# Reading a minibinder against a DUF952 protein, mutation by mutation

The target is a DUF952 domain-containing protein from Umbelopsis, possibly just one domain of it.

Target sequence: MVDQAYLYKIILPDSAFIEQSPASQFEPTPFDVASGFVHLSTAQQTPNTANRFFSSNEAIWVLKIKSAHIASNIKWEMVTHSDDGSNDSFPHLFGTFSVADVADVAKLNKAEDGTWVFPQGWLQ

Starting binder: MIREEDFTPEEKELLRIYSELMKEVSEDALREARGAGEEDKRRIYREATRKNVSLIRDFARLVGGDLEDLLQFFSKSFSEFRREFRKQ

This is the structural model for those sequences.
Amino acid sequence: MVDQAYLYKIILPDSAFIEQSPASQFEPTPFDVASGFVHLSTAQQTPNTANRFFSSNEAIWVLKIKSAHIASNIKWEMVTHSDDGSNDSFPHLFGTFSVADVADVAKLNKAEDGTWVFPQGWLQ
Amino acid sequence: MIREEDFTPEEKELLRIYSELMKEVSEDALREARGAGEEDKRRIYREATRKNVSLIRDFARLVGGDLEDLLQFFSKSFSEFRREFRKQ
């Protein structure tokens, strides 16, 4: 259940990070800065996170991150969403990750029905 | 989603003041980054982002707004700053 091979970061399209050297670090987003940690999602959480928080965007990129590389800095913390009261335990990264930690990138455009659709089998 | 039209005239004046403060933070960061090494540039960028988030948090308190919504409202400003910072 908690054995997640990958964790995921949703970003707006931006090639500057992923095209840097393997040691280059991801710059936390303003929302990550406000929270005090980098927000990540499990494979199971990623579609809902994209649909909930990126509904107004026309394109997003999703970074697939090797969880073993960052595991020592992950705290799993309960988040209750105020709009519907739902809750789940999310991986919060107290630190950041590097280009070398990224296994793959999915570049998505919003589907006709307004949702985000991932390539089959890509979320693991 | 928050739009500028949603603010009262008093809130628009606060918006103008805080936008100028954020512009000053960003311009100071751009000046400090000129000629800096890569590690220092990362530190400078993070500190500027932290200051701007703090300004938005203060603005949110003053207008009774939601911080997440206001971070989204200012998202273009953050993107523009990031783009300009990369040129340094």

Every structure and change in binding here is computed, not measured.

## 1. V53→T/L71→V/R86→G

Which direction does predicted binding move with V53→T/L71→V/R86→G in the binder? Sharply downward. V53, on the binder's second helix, sits against target P30, V33 and A34. On the third helix, L71 meets target F31, while R86 forms a salt bridge with target D14 and touches A16. The variant adds polarity, shortens a hydrophobic side chain and removes a charge. It has no reliable pose, and any of these could be responsible.

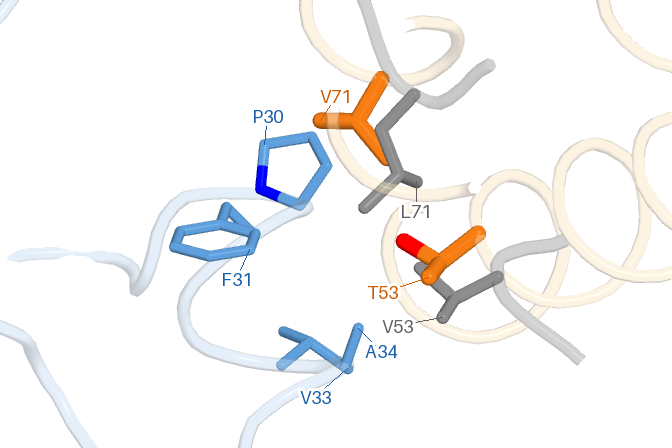
V53→T and L71→V with target P30, F31, V33 and A34, with old side chains in gray, new ones in orange and target residues in blue. These views use one predicted model apiece and draw its polar contacts as dashes; the discussion ignores those that don't recur across predictions.

## 2. F78→L

True or false: F78→L weakens predicted binding. True, and greatly. Binder F78, on the third helix, rests against target P30. Aromatic faces pair well with proline rings, and leucine probably cannot supply that broad surface, though its placement is too uncertain to check.

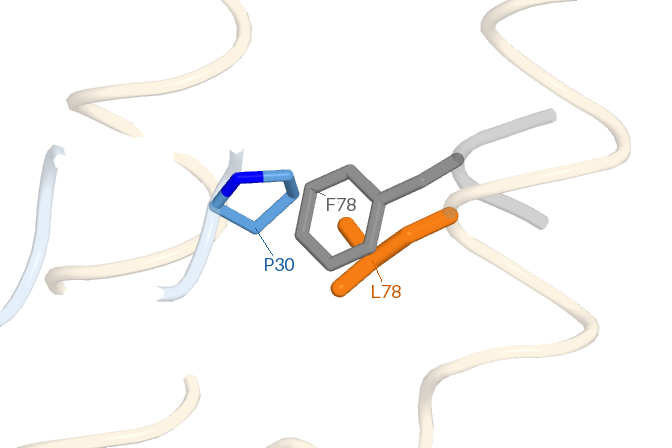
F78→L beside target P30.

## 3. R50→F

Is R50→F a predicted improvement or a regression? A large regression. Binder R50, on the second helix, leans on target V33. Phenylalanine might seem a natural partner for valine, yet no dependable complex emerges. Perhaps a rigid ring fits poorly where a flexible chain lies.

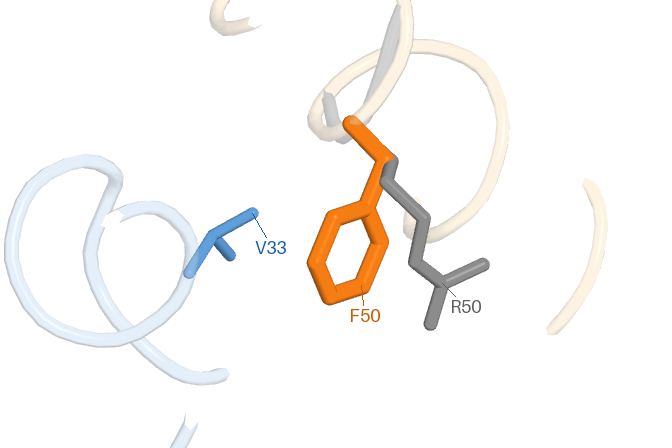
R50→F near target V33, with the variant laid onto the earlier pose.

## 4. T49→F

What does T49→F do to recognition of the target? Predicted recognition suffers badly. Binder T49 also touches target V33 from the second helix. The variant cannot be placed with assurance, but a large ring may simply overfill a space suited to threonine.

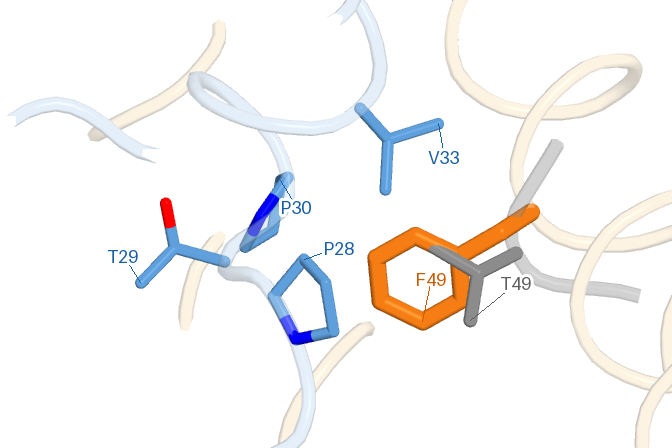
T49→F with target P28, T29, P30 and V33.

## 5. R46→W

Which way does R46→W move binding? Downward, in the prediction. Binder R46, on the second helix, only grazes target E27. Tryptophan adds bulk and removes a positive charge near that acid. Either could matter, and the uncertain pose cannot distinguish them.

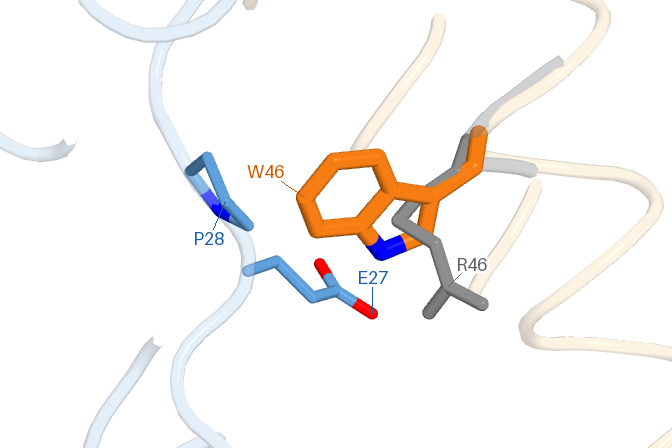
R46→W near target E27 and P28.

## 6. M1→I/Y45→F/R57→N

True or false: M1→I/Y45→F/R57→N makes a weaker binder. True, it is predicted to be much weaker. Binder M1, in the terminal loop, brushes target S56. On the second helix, Y45 lies against target E27 and R57 hydrogen-bonds to the backbone of target A34. Phenylalanine lacks tyrosine's hydroxyl and asparagine lacks arginine's reach, but the docking is unresolved and no single mutation can be blamed.

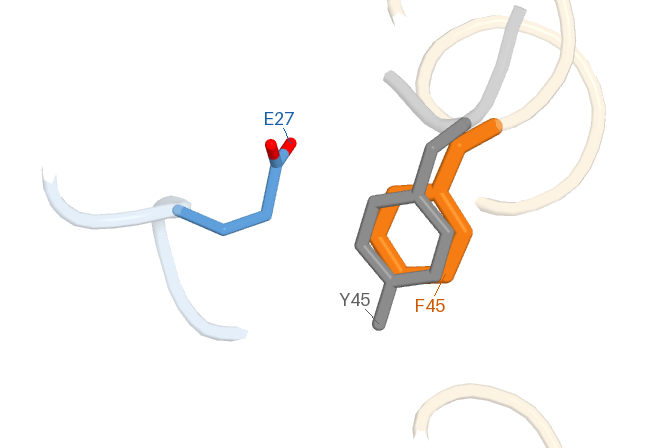
Y45→F beside target E27.

## 7. R46→E/R50→W/V53→M

Does R46→E/R50→W/V53→M improve on the best design so far, or regress? It regresses steeply in predicted binding. An acid replaces the binder's arginine near target E27, inviting repulsion, while bulkier groups replace the residues facing target P30, V33 and A34. Charge and crowding are both plausible causes, with no trustworthy pose to decide between them.

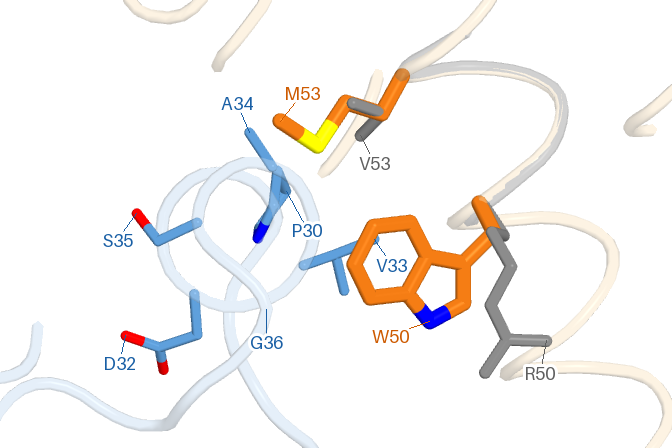
R50→W and V53→M with target P30, V33, A34 and neighbors, the variant laid onto the earlier pose.

## 8. Y45→R

How does Y45→R affect recognition? The computed recognition suffers. Arginine could in principle pair with target E27, but no settled arrangement appears. The binder's tyrosine may offer a packing surface that an opposite charge cannot replace.

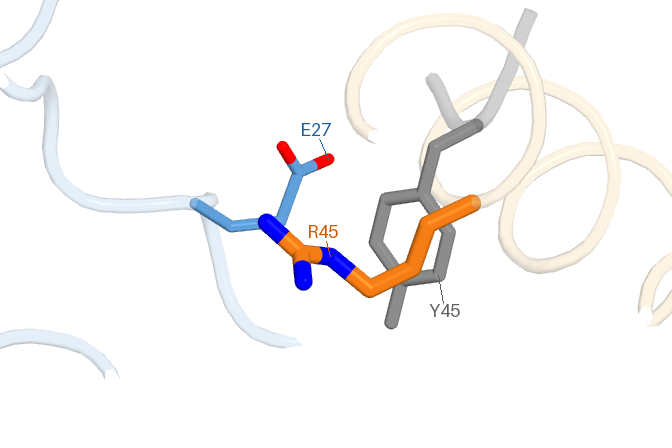
Y45→R beside target E27.

## 9. R57→E/F78→L/R82→Y

Where does predicted binding go with R57→E/F78→L/R82→Y? Far down, leaving the pose in doubt. Glutamate cannot donate binder R57's hydrogen bond to target A34, and tyrosine cannot make the salt bridge from R82, on the third helix, to target D14. Since F78→L is already very costly alone, we learn little about the other two.

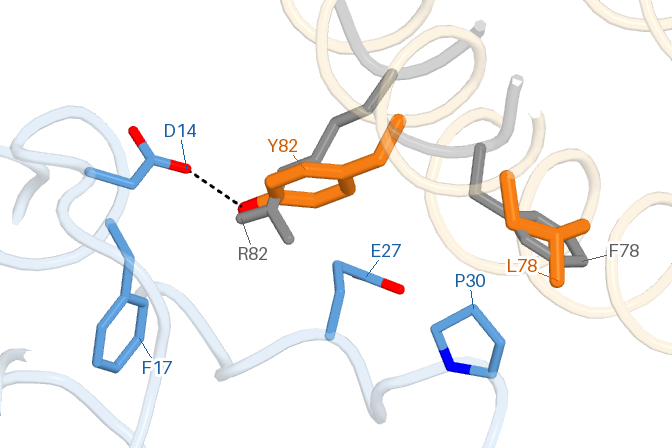
R82→Y and F78→L with target D14, F17, E27 and P30.

## 10. V53→I

True or false: V53→I lowers predicted affinity. True, by a wide margin. Isoleucine adds just one carbon, yet the model no longer positions the binder convincingly. The fit against target P30, V33 and A34 seems very exacting, consistent with the losses in variants carrying threonine or methionine here.

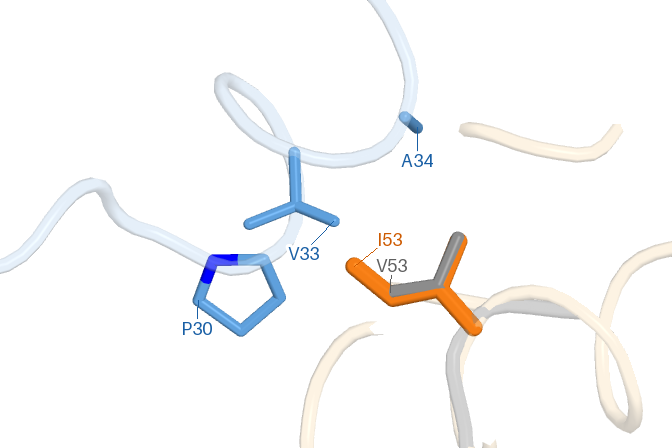
V53→I with target P30, V33 and A34, the variant laid onto the earlier pose.

## 11. M1→V/F78→V/R86→E

Is M1→V/F78→V/R86→E a step forward or back? A long step back in predicted binding. Besides shortening binder M1, it removes the ring over target P30 and turns a salt-bridge partner of target D14 into a like charge. Both look unfavorable, though neither is isolated and the binding mode is unclear.

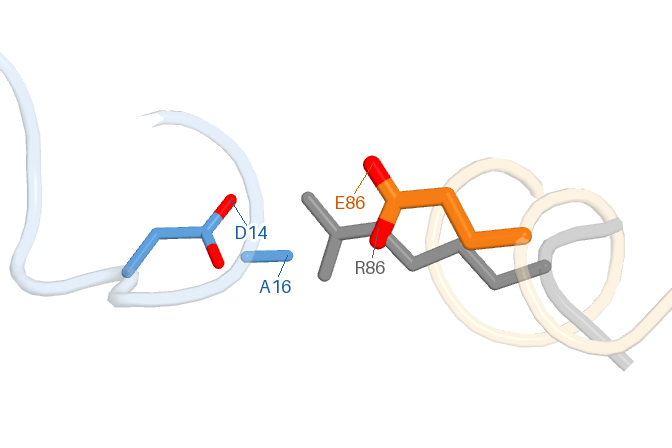
R86→E near target D14 and A16, with the variant laid onto the earlier pose.

## 12. R50→K/L67→F/E68→D

What happens to recognition with R50→K/L67→F/E68→D? It is predicted to deteriorate severely. On the binder's third helix, L67 skims target A34 and E68 lies against target F31. Aspartate offers that ring less carbon surface, phenylalanine enlarges position 67, and lysine keeps the charge near target V33. No credible pose results, and the old contacts do not identify the cause.

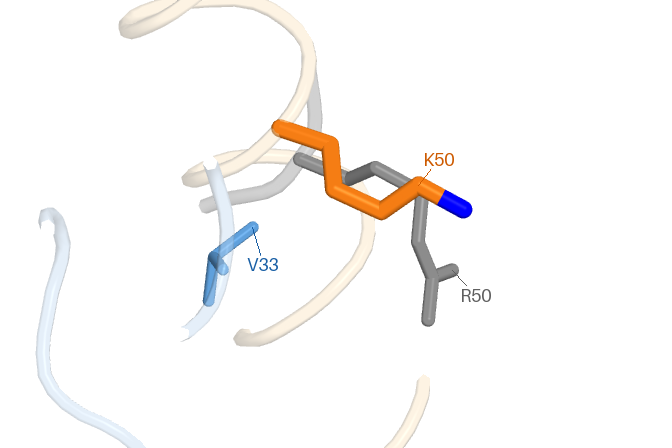
R50→K near target V33.

## 13. R42→K/Q72→G/F78→W

Which direction does R42→K/Q72→G/F78→W take predicted binding? Steeply downward. Binder R42, on the second helix, and Q72, on the third, make only glancing contacts, including target E27 and S56 respectively. Glycine can destabilize a helix, and tryptophan may be too large against target P30. With the docking uncertain, both remain conjectures.

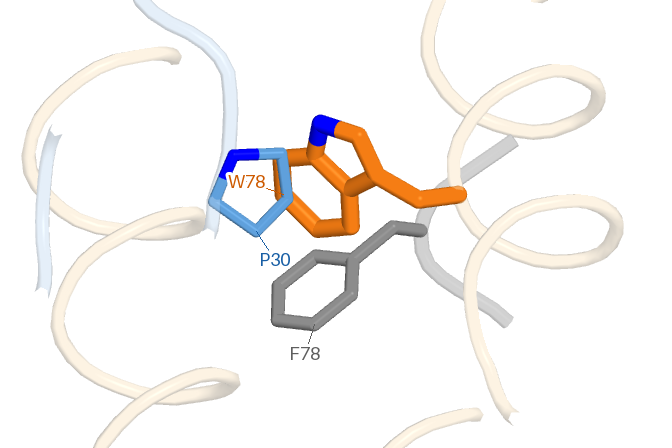
F78→W beside target P30.

## 14. R42→M/R50→K/R86→N

True or false: R42→M/R50→K/R86→N weakens binding. True, the predicted loss is large. The binder gives up positive charges near target E27 and D14 and alters its side chain beside target V33. Weaker attraction to those acids is a reasonable guess, but the mutations are not separated and no firm pose confirms it.

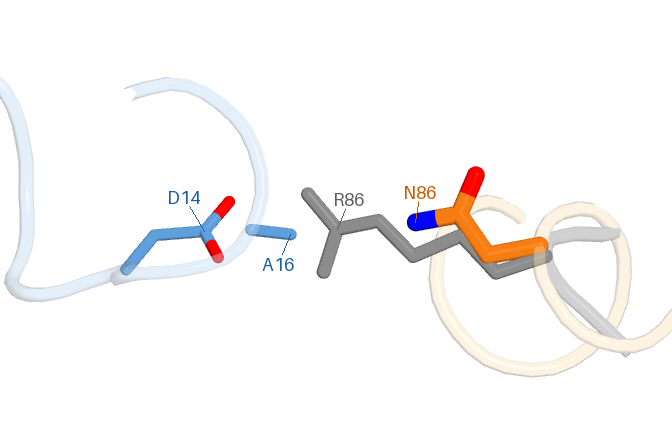
R86→N near target D14 and A16, with the variant laid onto the earlier pose.

## 15. R50→W

Is R50→W an improvement or a regression? A major regression in the prediction, again without a well-defined complex. Both aromatics now fare poorly at binder position 50, and so do the variants containing lysine. Arginine's contact with target V33 does not by itself explain such a preference.

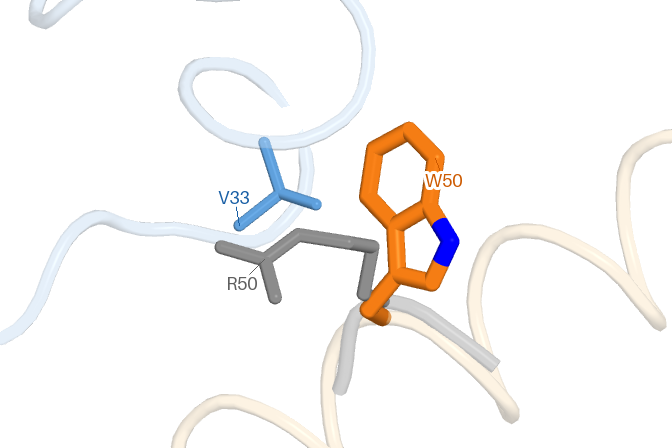
R50→W near target V33.

## 16. E68→M

How does E68→M change recognition of the target? Predicted recognition improves, and this becomes the best design so far. Methionine keeps glutamate's contact with target F31, but brings a flexible, uncharged side chain to that aromatic ring, probably a better match than an acid. Elsewhere, binder T49 gains contact with target P30, while R50 loses its contact with target V33.

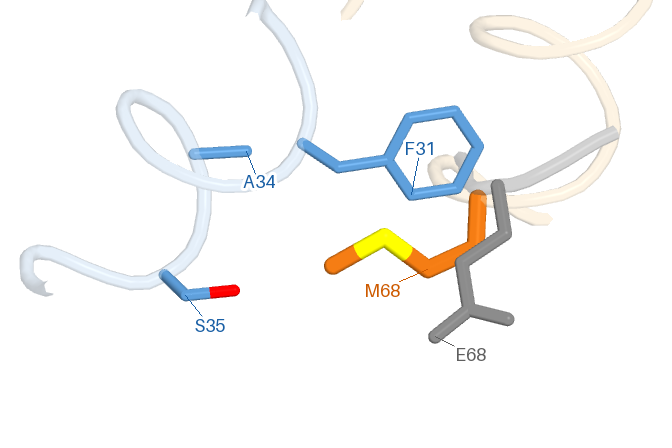
E68→M with target F31, A34 and S35.

## 17. A60→S/Q72→A/S75→N

With M68 in place, which way does A60→S/Q72→A/S75→N move predicted binding? Strongly upward, and all three mutations are carried forward.

Binder Q72 only grazed target F31, F53 and S56, whereas A72 nestles against both phenylalanines. Along the same helix, S75 had no steady contact, but N75 touches target F31 and hydrogen-bonds to target N57 and the backbone of F53. Binder M68 now reaches target F53 too. Position 60, on the second helix, makes no consistent contact before or after.

Alanine may let the helix approach more closely while asparagine's longer amide reaches polar partners, but the gain belongs to the set.

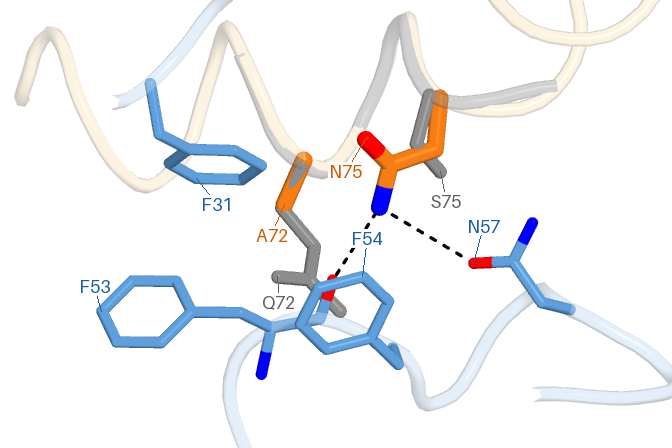
S75→N and Q72→A with target F31, F53, F54 and N57, the old binder laid onto the new pose.

## 18. K76→N

True or false: adding K76→N makes a weaker binder. False, it is predicted to bind more strongly, and the mutation stays. Binder K76, on the third helix, merely brushed target S56 and N57. N76 hydrogen-bonds to target N57, suggesting that a short amide suits this polar loop better than a long, charged chain. Binder R86's contact with target A16 also reappears.

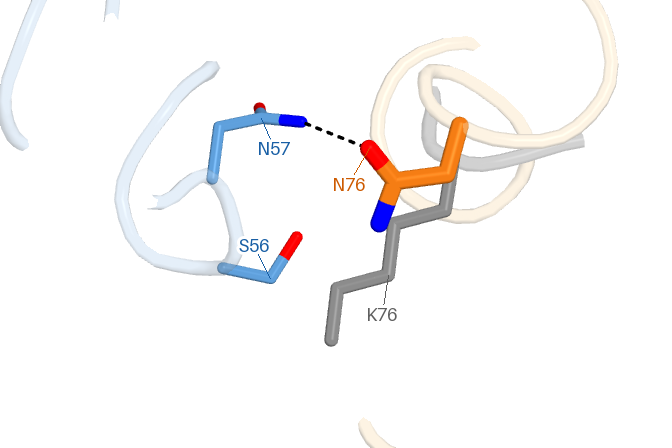
K76→N with target S56 and N57.

## The resulting design

The best design overall carries A60→S/E68→M/Q72→A/S75→N/K76→N. It is predicted to bind far better than the start, with a confidently modelled interface.

Final binder: MIREEDFTPEEKELLRIYSELMKEVSEDALREARGAGEEDKRRIYREATRKNVSLIRDFSRLVGGDLMDLLAFFNNSFSEFRREFRKQ

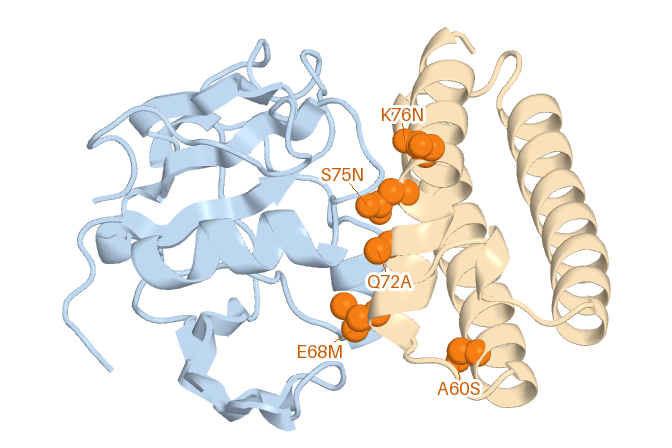
The whole final complex, with the target pale blue, the binder pale orange and side chains that differ from the start as orange spheres.

## What does this target want?

The predictions favor close, nonpolar packing around target F31 and F53. The binder supplies a flexible M68, which also reaches target H39, a hydrophobic L71 and a small A72. Beside them, the predictions favor amides at binder positions 75 and 76, both bonding to target N57, with N75 also bonding to the backbone of target F53.

Around target P30, V33 and A34, they favor the original shapes: compact T49 and V53, aromatic F78, and R57 reaching the backbone of target A34.

Complementary charges complete the modelled interface. Binder R82 and R86 pair with target D14, binder R46 with target E27, and binder D66 and D69 with target R52. Of these, only R46 is tested alone.

The predictions argue against aromatics at binder positions 46, 49 and 50, even slight enlargement at 53, leucine at 78, and arginine in place of Y45, which lies against target E27. These warnings all come from the starting design, and whether they hold in the final one is untested.